# Minibinder design against a bacterial nucleotidyltransferase

A tryptophan on one of the target's helices offered a broad aromatic surface at a site otherwise rich in charged side chains. The target was a bacterial nucleotidyltransferase, and the binder was a helical miniprotein of 72 residues. All structures and binding effects described here were computed, and none was measured.

Target sequence: MIDWATISLKEMAGFLSEELRKKGIDTVLVGGACVTIYSKNRYQSYDLDYVTYVDMRKVKKALGELGFREKDRYFQHEGCQWLVEFVSPPIAVGNESIQKFNDIITSLGTIKLLKPVDSVKDRLSSFYHWHDKQGLEQAINICLEQEIDFNELERWSIAEKQESKFKMFKELLNKRSRT

Starting binder sequence: VNFNWSFYYFQKFLRRLFDQAGLDRESRELFRKIERMSEEDKERFIDEAQKAADESHDPYDIFDRLDRLVNR

The two are predicted to dock like this:
Amino acid sequence: MIDWATISLKEMAGFLSEELRKKGIDTVLVGGACVTIYSKNRYQSYDLDYVTYVDMRKVKKALGELGFREKDRYFQHEGCQWLVEFVSPPIAVGNESIQKFNDIITSLGTIKLLKPVDSVKDRLSSFYHWHDKQGLEQAINICLEQEIDFNELERWSIAEKQESKFKMFKELLNKRSRT
Amino acid sequence: VNFNWSFYYFQKFLRRLFDQAGLDRESRELFRKIERMSEEDKERFIDEAQKAADESHDPYDIFDRLDRLVNR
């Protein structure tokens, strides 16, 4: 029996990934929930953003069977603080598609999600293209807790034509790492 | 830029910006209109919206500019 009032974001992500998979619906967790997980709660998302290639009518039916209700753009279970949203494929960071993912095992199921480096790219995309300073902070929060291939981040940032903002990100990260 | 992904992130950023500014009710209808746009119109809209975000940091100015775009 799920205690909807006390389930954590990570447990919820595992539960939902697993239950949807049992119904033939493969999902990938993206967005701010990945940041919560990889930053070890330095950043707290309240949304679970999933990508699936499965028809949304099938997804909506499956969520209804699990007790979720659709409200505007979100699905929510009564008493649960976590909101669920589905994002249209393909899964990409900026202009590059993502084909390989990470798995995280929880007590309620296995989460398929962005790799740490791709979660950083995801947050930096918001900073690079939309001036989202929260995205910059979230990217730093991941890098403080995860081993990240900075040569790959640089390559991708140059491909996105954002080398000046990449330098800003690196300078801020280095400053934060010394303390 | 991958349009579907870029459009998703833009909406998440704007929803947060408008909610923090107290424009959550007004922005709800704006986003409904955006979702109903053709793919061609969404592409033009995102270009104009990015210009607005480049030129302004005022949520009310950004909202007003985008609202005019969807209601023209």

That tryptophan was the target's Trp130, contacted by helices 1 and 3 of the starting binder. Helix 1 also lay across the target's strands, near Asp47, Asp49, Glu85 and Val87. In each round, a script made substitutions in the working design, meaning the best binder so far, and the result was compared with that design.

## The N-terminal loop and the Arg73 edge

Round 1 tested Asn2→Tyr in the binder's N-terminal loop, where the asparagine rested against target Ala92 and made a backbone hydrogen bond with Asn95. The result was a predicted loss. The variant could not be placed on the target with confidence, so its contacts were uncertain. The loop may have had trouble accommodating a large ring.

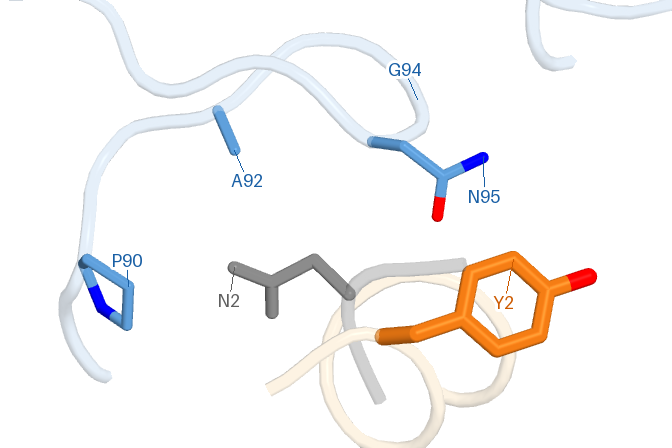
Asn2→Tyr near target Pro90, Ala92, Gly94 and Asn95, with the old side chain in gray, the new one in orange and target residues in blue. The close-ups each come from a single predicted structure, whose polar contacts are dashed; the description keeps to bonds found in a majority of the models.

In round 2, Gln11→Arg replaced a helix 1 residue that had no consistent contact with the target. This gave a predicted gain, and Arg11 entered the working design. It formed a salt bridge with target Glu85 and lay against target Arg73 despite their shared positive charge. Binder Glu35 also came against Arg73, while binder Arg15 no longer had its charge close to it. Arginine's length and charge probably helped by bringing Glu85 within reach.

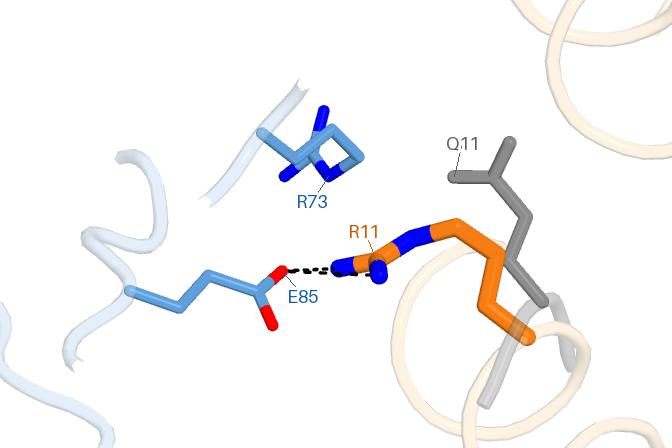
Gln11→Arg with target Arg73 and Glu85.

Round 3 changed the same position with Arg11→Trp, removing the side chain that paired with Glu85 and leaned on Arg73. A predicted loss followed, and the arginine stayed. The tryptophan still contacted Arg73 but could not form the salt bridge, which suggested that covering Arg73 was worth less than pairing with Glu85.

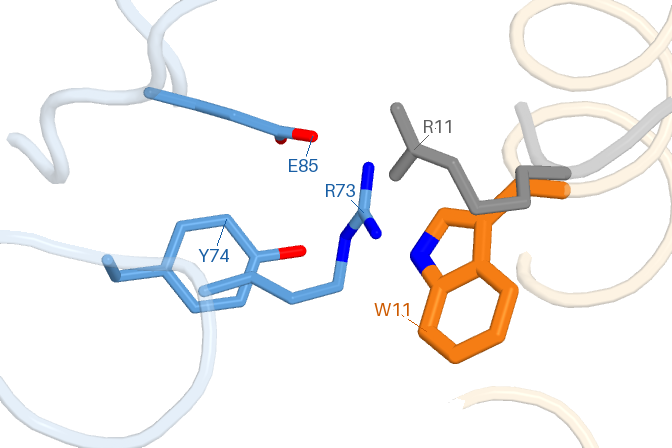
Arg11→Trp with target Arg73, Tyr74 and Glu85.

Round 4 combined Tyr9→His/Arg11→Asn in helix 1. Tyr9 had hydrogen-bonded to target Asp122 and contacted Ser125, while Arg11 had engaged Glu85 and Arg73. Predicted binding was about level, and the pair was not adopted. His9 hydrogen-bonded to both the side chain and backbone of Asp122 and touched Ser126, whereas Asn11 found no lasting partner. Better contacts at position 9 may have offset the missing salt bridge, but the histidine was never tested alone.

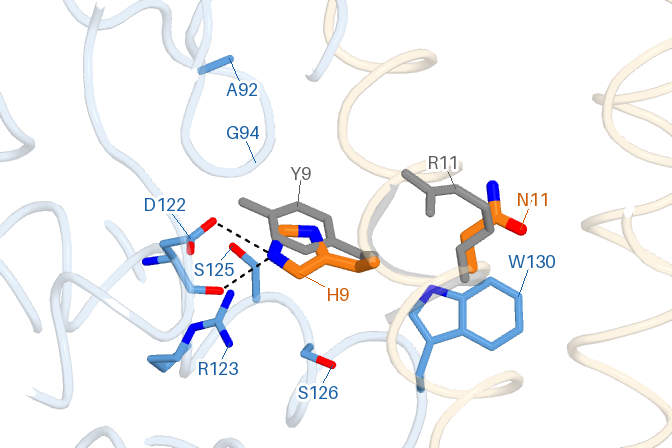
Tyr9→His/Arg11→Asn, with target residues including Asp122, Ser125, Ser126 and Trp130.

## Around Asp132

Arg16→Lys was the substitution in round 5. This helix 1 arginine made a salt bridge with target Asp132, hydrogen-bonded to Ser126 and lay against Gln134, with the positive Arg123 nearby. The change brought a predicted loss, with no reliable model of the complex, and was dropped. Since lysine kept the charge, arginine's extra reach or its flat guanidinium group, which can donate hydrogen bonds in several directions, may have mattered.

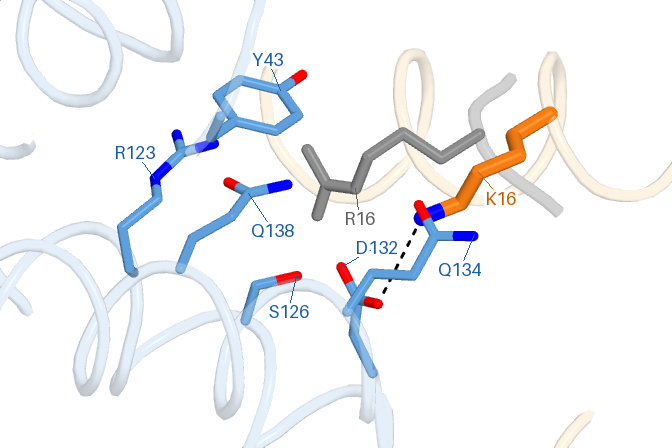
Arg16→Lys, with target residues including Arg123, Ser126, Asp132 and Gln134.

Round 6 tried Phe13→Tyr, one helical turn away, where the phenyl ring sat against target Trp130 and Asp132. There was no appreciable predicted change, and Phe13 was retained. Tyrosine kept the same partners, so the added hydroxyl seemed to be tolerated without contributing much.

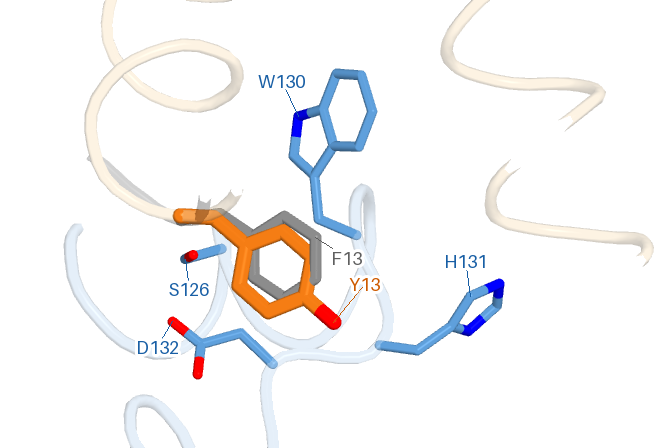
Phe13→Tyr with target Ser126, Trp130, His131 and Asp132.

In round 7, Phe13→Met exchanged that ring beside Trp130 and Asp132 for a flexible chain. This was a predicted loss and was set aside. Methionine touched the same target residues, so the contacts alone did not explain the difference. Taken with the tyrosine result, it suggested that a flat, rigid ring fitted this spot better.

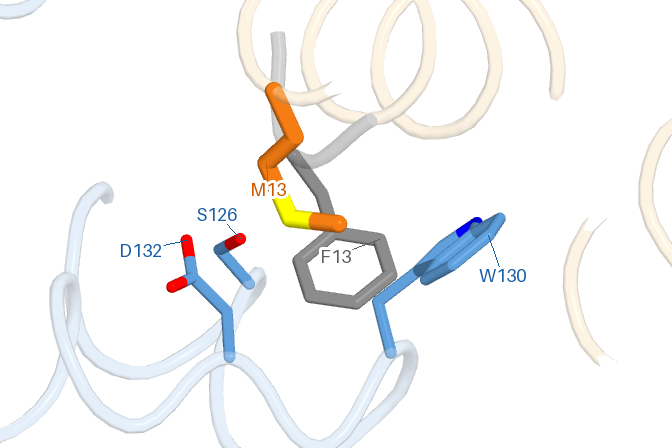
Phe13→Met with target Ser126, Trp130 and Asp132.

## The strands and the rim of the site

Round 8 made Tyr8→Leu in helix 1. The tyrosine lay over the target's strands, touching Val87 and Asp49 and hydrogen-bonding to the latter. The variant showed a predicted loss and was not kept. Leucine held on to Val87 but lost Asp49, and binder Trp5 lost contact with target Pro90. Tyrosine probably suited this mixed surface because its ring could cover the valine while its hydroxyl met the carboxylate.

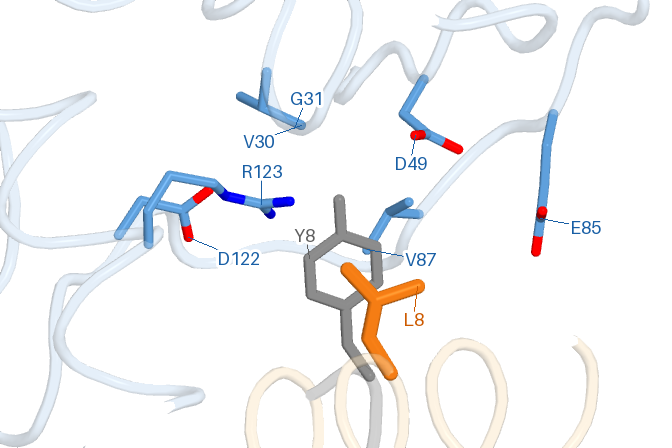
Tyr8→Leu, with target residues including Val30, Asp49, Glu85 and Val87.

Round 9 reversed a charge on binder helix 2 with Glu35→Lys. The glutamate had lain against target Arg73 and formed a salt bridge with it. The reversal produced a predicted loss, so Glu35 remained. Lys35 had no stable contact with the target. An acid here plausibly eased the crowding of positive charge between target Arg73 and binder Arg11, which a lysine could not do.

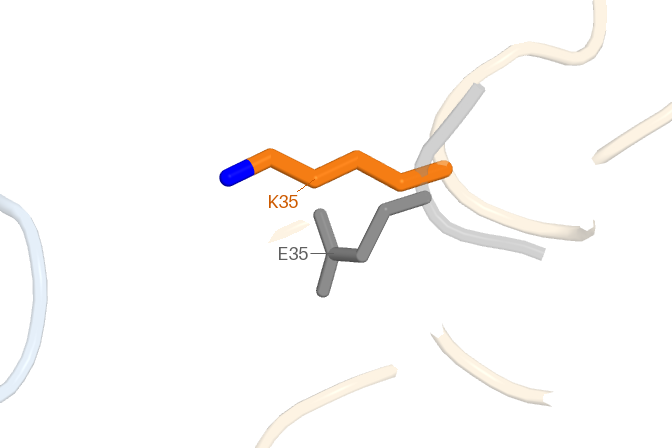
Glu35→Lys, shown with the old binder laid onto the new pose and no target residue near enough to draw.

In round 10, Val1→Ala shortened the binder's first residue, which only grazed target Asn95. Predicted binding was essentially unchanged, and the working design kept valine. Alanine brushed Asn95 just as lightly, consistent with a terminal side chain that contributed little.

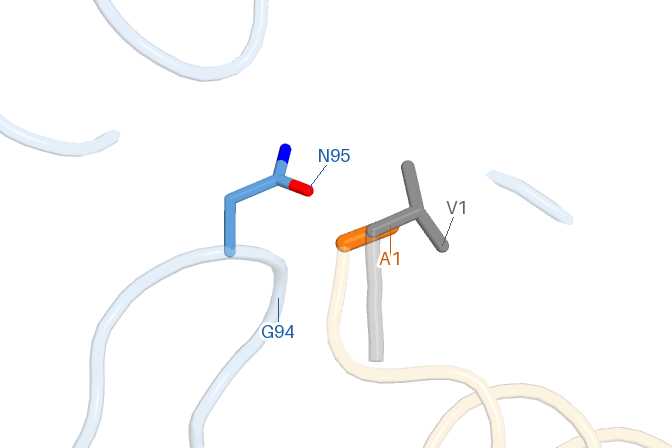
Val1→Ala with target Gly94 and Asn95.

Round 11 introduced Arg16→Leu, at the position whose arginine engaged target Asp132, Ser126 and Gln134 close to Arg123. A predicted loss ruled it out. Leucine kept only the contact with Gln134. Removing the like charge near Arg123 apparently did not compensate for giving up the salt bridge and hydrogen bond.

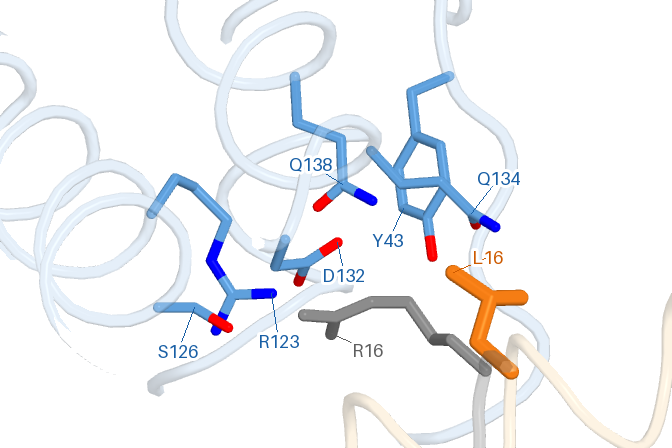
Arg16→Leu, with target residues including Arg123, Ser126, Asp132 and Gln134.

Round 12 tested Asn4→Gln near the start of helix 1, where the asparagine rested on target Ser88. The prediction came out about even, and Asn4 stayed. Glutamine also rested on Ser88, so the longer amide seemed to offer nothing new.

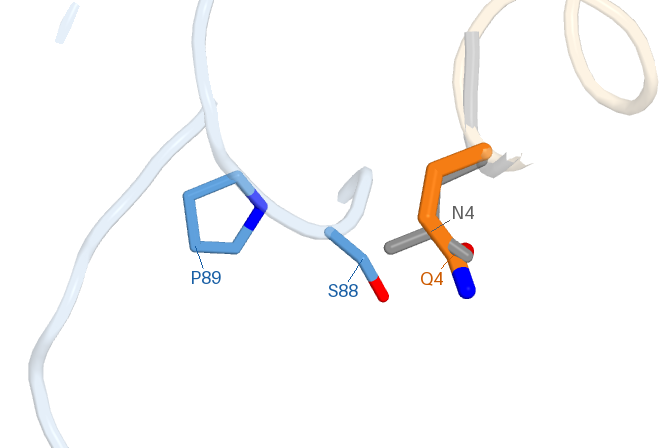
Asn4→Gln with target Ser88 and Pro89.

## The acidic cluster and Asp122

Round 13 paired Lys12→His/Arg16→Phe in helix 1. Lys12 had formed salt bridges with the target's cluster of Asp47, Asp49 and Glu85, while Arg16 had paired with Asp132 and contacted Ser126 and Gln134. The outcome was a large predicted loss, and the variant, whose binding geometry was uncertain, was discarded. Histidine is mostly uncharged at neutral pH and phenylalanine is nonpolar, so the binder had probably lost its charge pairing in both places. The share owed to Lys12 could not be separated out.

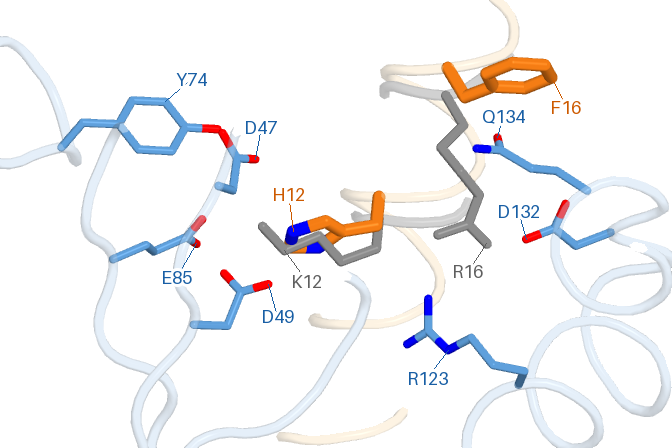
Lys12→His/Arg16→Phe, with target residues including Asp47, Asp49, Glu85, Asp132 and Gln134.

In round 14, Tyr9→Arg replaced the ring that hydrogen-bonded to target Asp122 and lay against it and Ser125. The substitution yielded a predicted gain and joined the working design. Arg9 formed a salt bridge with Asp122, kept the Ser125 contact, reached Trp130 and hydrogen-bonded to the backbone of Ala92. Binder Gln50 gained a hydrogen bond to Trp130, although binder Ile46 left that ring and Arg16 lost contacts with Ser126 and Gln134. Tyrosine and histidine had both hydrogen-bonded to Asp122, and arginine's likely advantage was that it added a full charge and a longer reach.

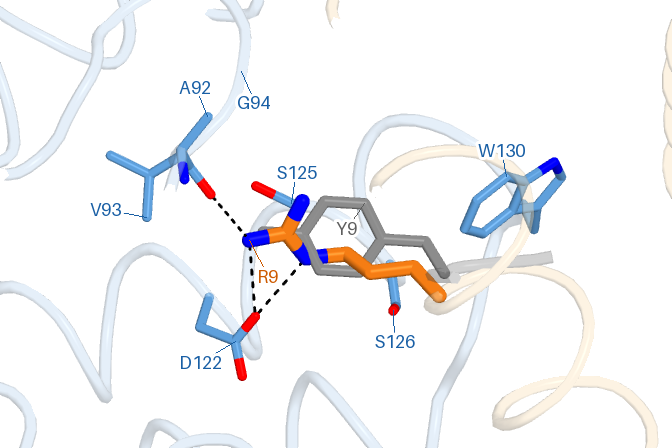
Tyr9→Arg, with target residues including Ala92, Asp122, Ser125 and Trp130.

Round 15 applied Phe10→Tyr/Lys12→Gly, both in helix 1. Phe10 had sat against target Trp130, and Lys12 had bridged Asp47, Asp49 and Glu85. A large predicted loss resulted, with no trustworthy placement of the binder, and neither substitution was kept. Glycine left the acids without their lysine partner and tends to destabilize helices, which made it the likelier cause. An effect of the new hydroxyl at position 10 could not be excluded.

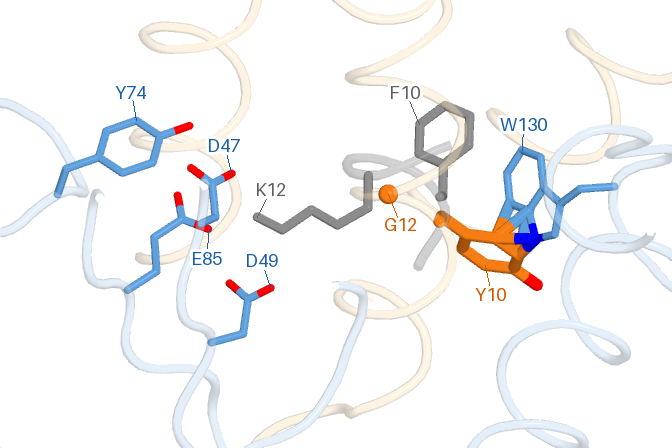
Phe10→Tyr/Lys12→Gly with target Asp47, Asp49, Tyr74, Glu85 and Trp130.

## Trp130 and Ser88

Round 16 combined Phe10→Met/Ala49→Met. Phe10 in helix 1 contacted target Trp130, while Ala49 in binder helix 3 made no regular contact with the target. Together they gave a large predicted gain, and both entered the working design. Each methionine lay against Trp130. Elsewhere, binder Tyr8 reached target Val30, and Arg9 gained a hydrogen bond to Ser126 while losing the one to Ala92. Binder Val1 and Trp5 gave up contacts with target Asn95 and Val51, respectively. Flexible, sulfur-containing side chains suit aromatic surfaces, and these may have enclosed the indole more fully from two helices. Neither was tested alone, so the credit belonged to the pair.

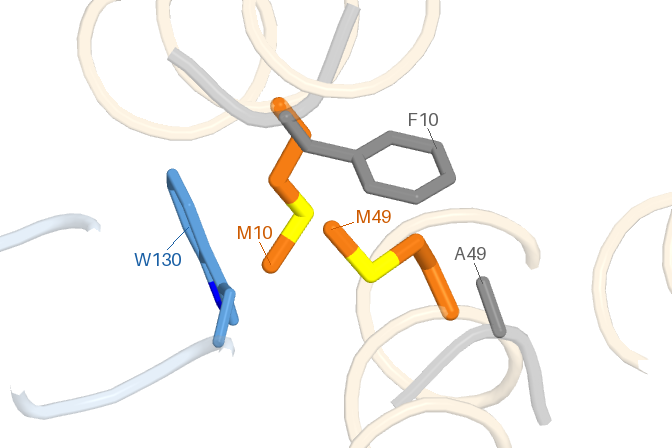
Phe10→Met/Ala49→Met with target Trp130.

Round 17 tried Asn4→His, at the helix 1 position that rested on target Ser88. It registered a predicted loss, and the asparagine was retained. Histidine still touched Ser88, so the local contacts offered no explanation. Farther away, binder Glu35 gained a salt bridge with target Arg73, but Met49 and Ala53 came off Trp130 and Arg16 lost a backbone hydrogen bond with Gln134. The ring may have shifted how the whole binder sat.

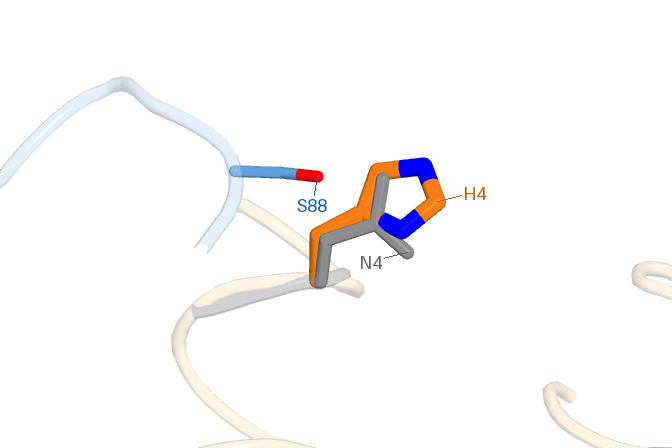
Asn4→His with target Ser88.

## The resulting interface

The best design was the one from round 16, carrying Tyr9→Arg/Phe10→Met/Gln11→Arg/Ala49→Met. It represented a large predicted gain over the starting binder, and its interface was modelled with confidence.

Final binder sequence: VNFNWSFYRMRKFLRRLFDQAGLDRESRELFRKIERMSEEDKERFIDEMQKAADESHDPYDIFDRLDRLVNR

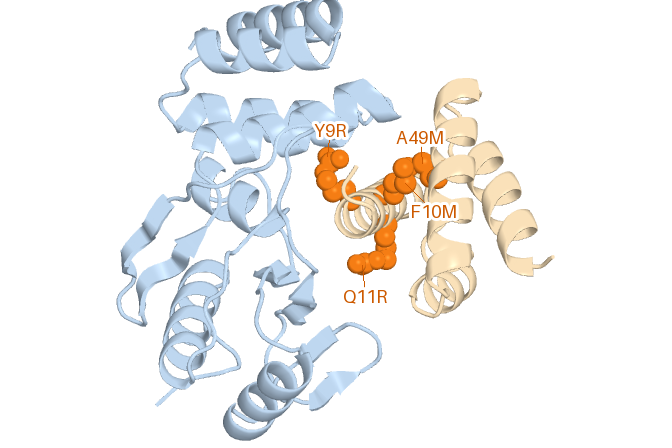
The whole final complex, with the target in pale blue, the binder in pale orange and the side chains that differ from the start as orange spheres.

## What the target favored

The predictions favored a binder helix that presented long, positive side chains to the target's acids: Arg9 to Asp122, Arg11 to Glu85, Lys12 to the Asp47, Asp49 and Glu85 cluster, and Arg16 to Asp132. Even lysine fell short at position 16. Both variants lacking Lys12 showed large predicted losses, though each carried another substitution. Opposite target Arg73, the acidic Glu35 was preferred to lysine.

Around target Trp130, the predictions favored close nonpolar packing, from the Met10 and Met49 pair and an aromatic ring, phenylalanine or tyrosine, at position 13. Over the strands, Tyr8 supplied both a ring for Val87 and a hydroxyl for Asp49. Binder Trp5 lay among target Val30, Val87, Ile91 and Ala92 in the final model, but its importance was never tested by substitution.

Modest changes at binder positions 1 and 4 made little predicted difference. The computed results argued against rings at positions 2, 4 and 11, against aliphatic replacements for the rings at 8 and 13, and most strongly against variants that stripped positive charge from the face of helix 1 that met the acidic cluster.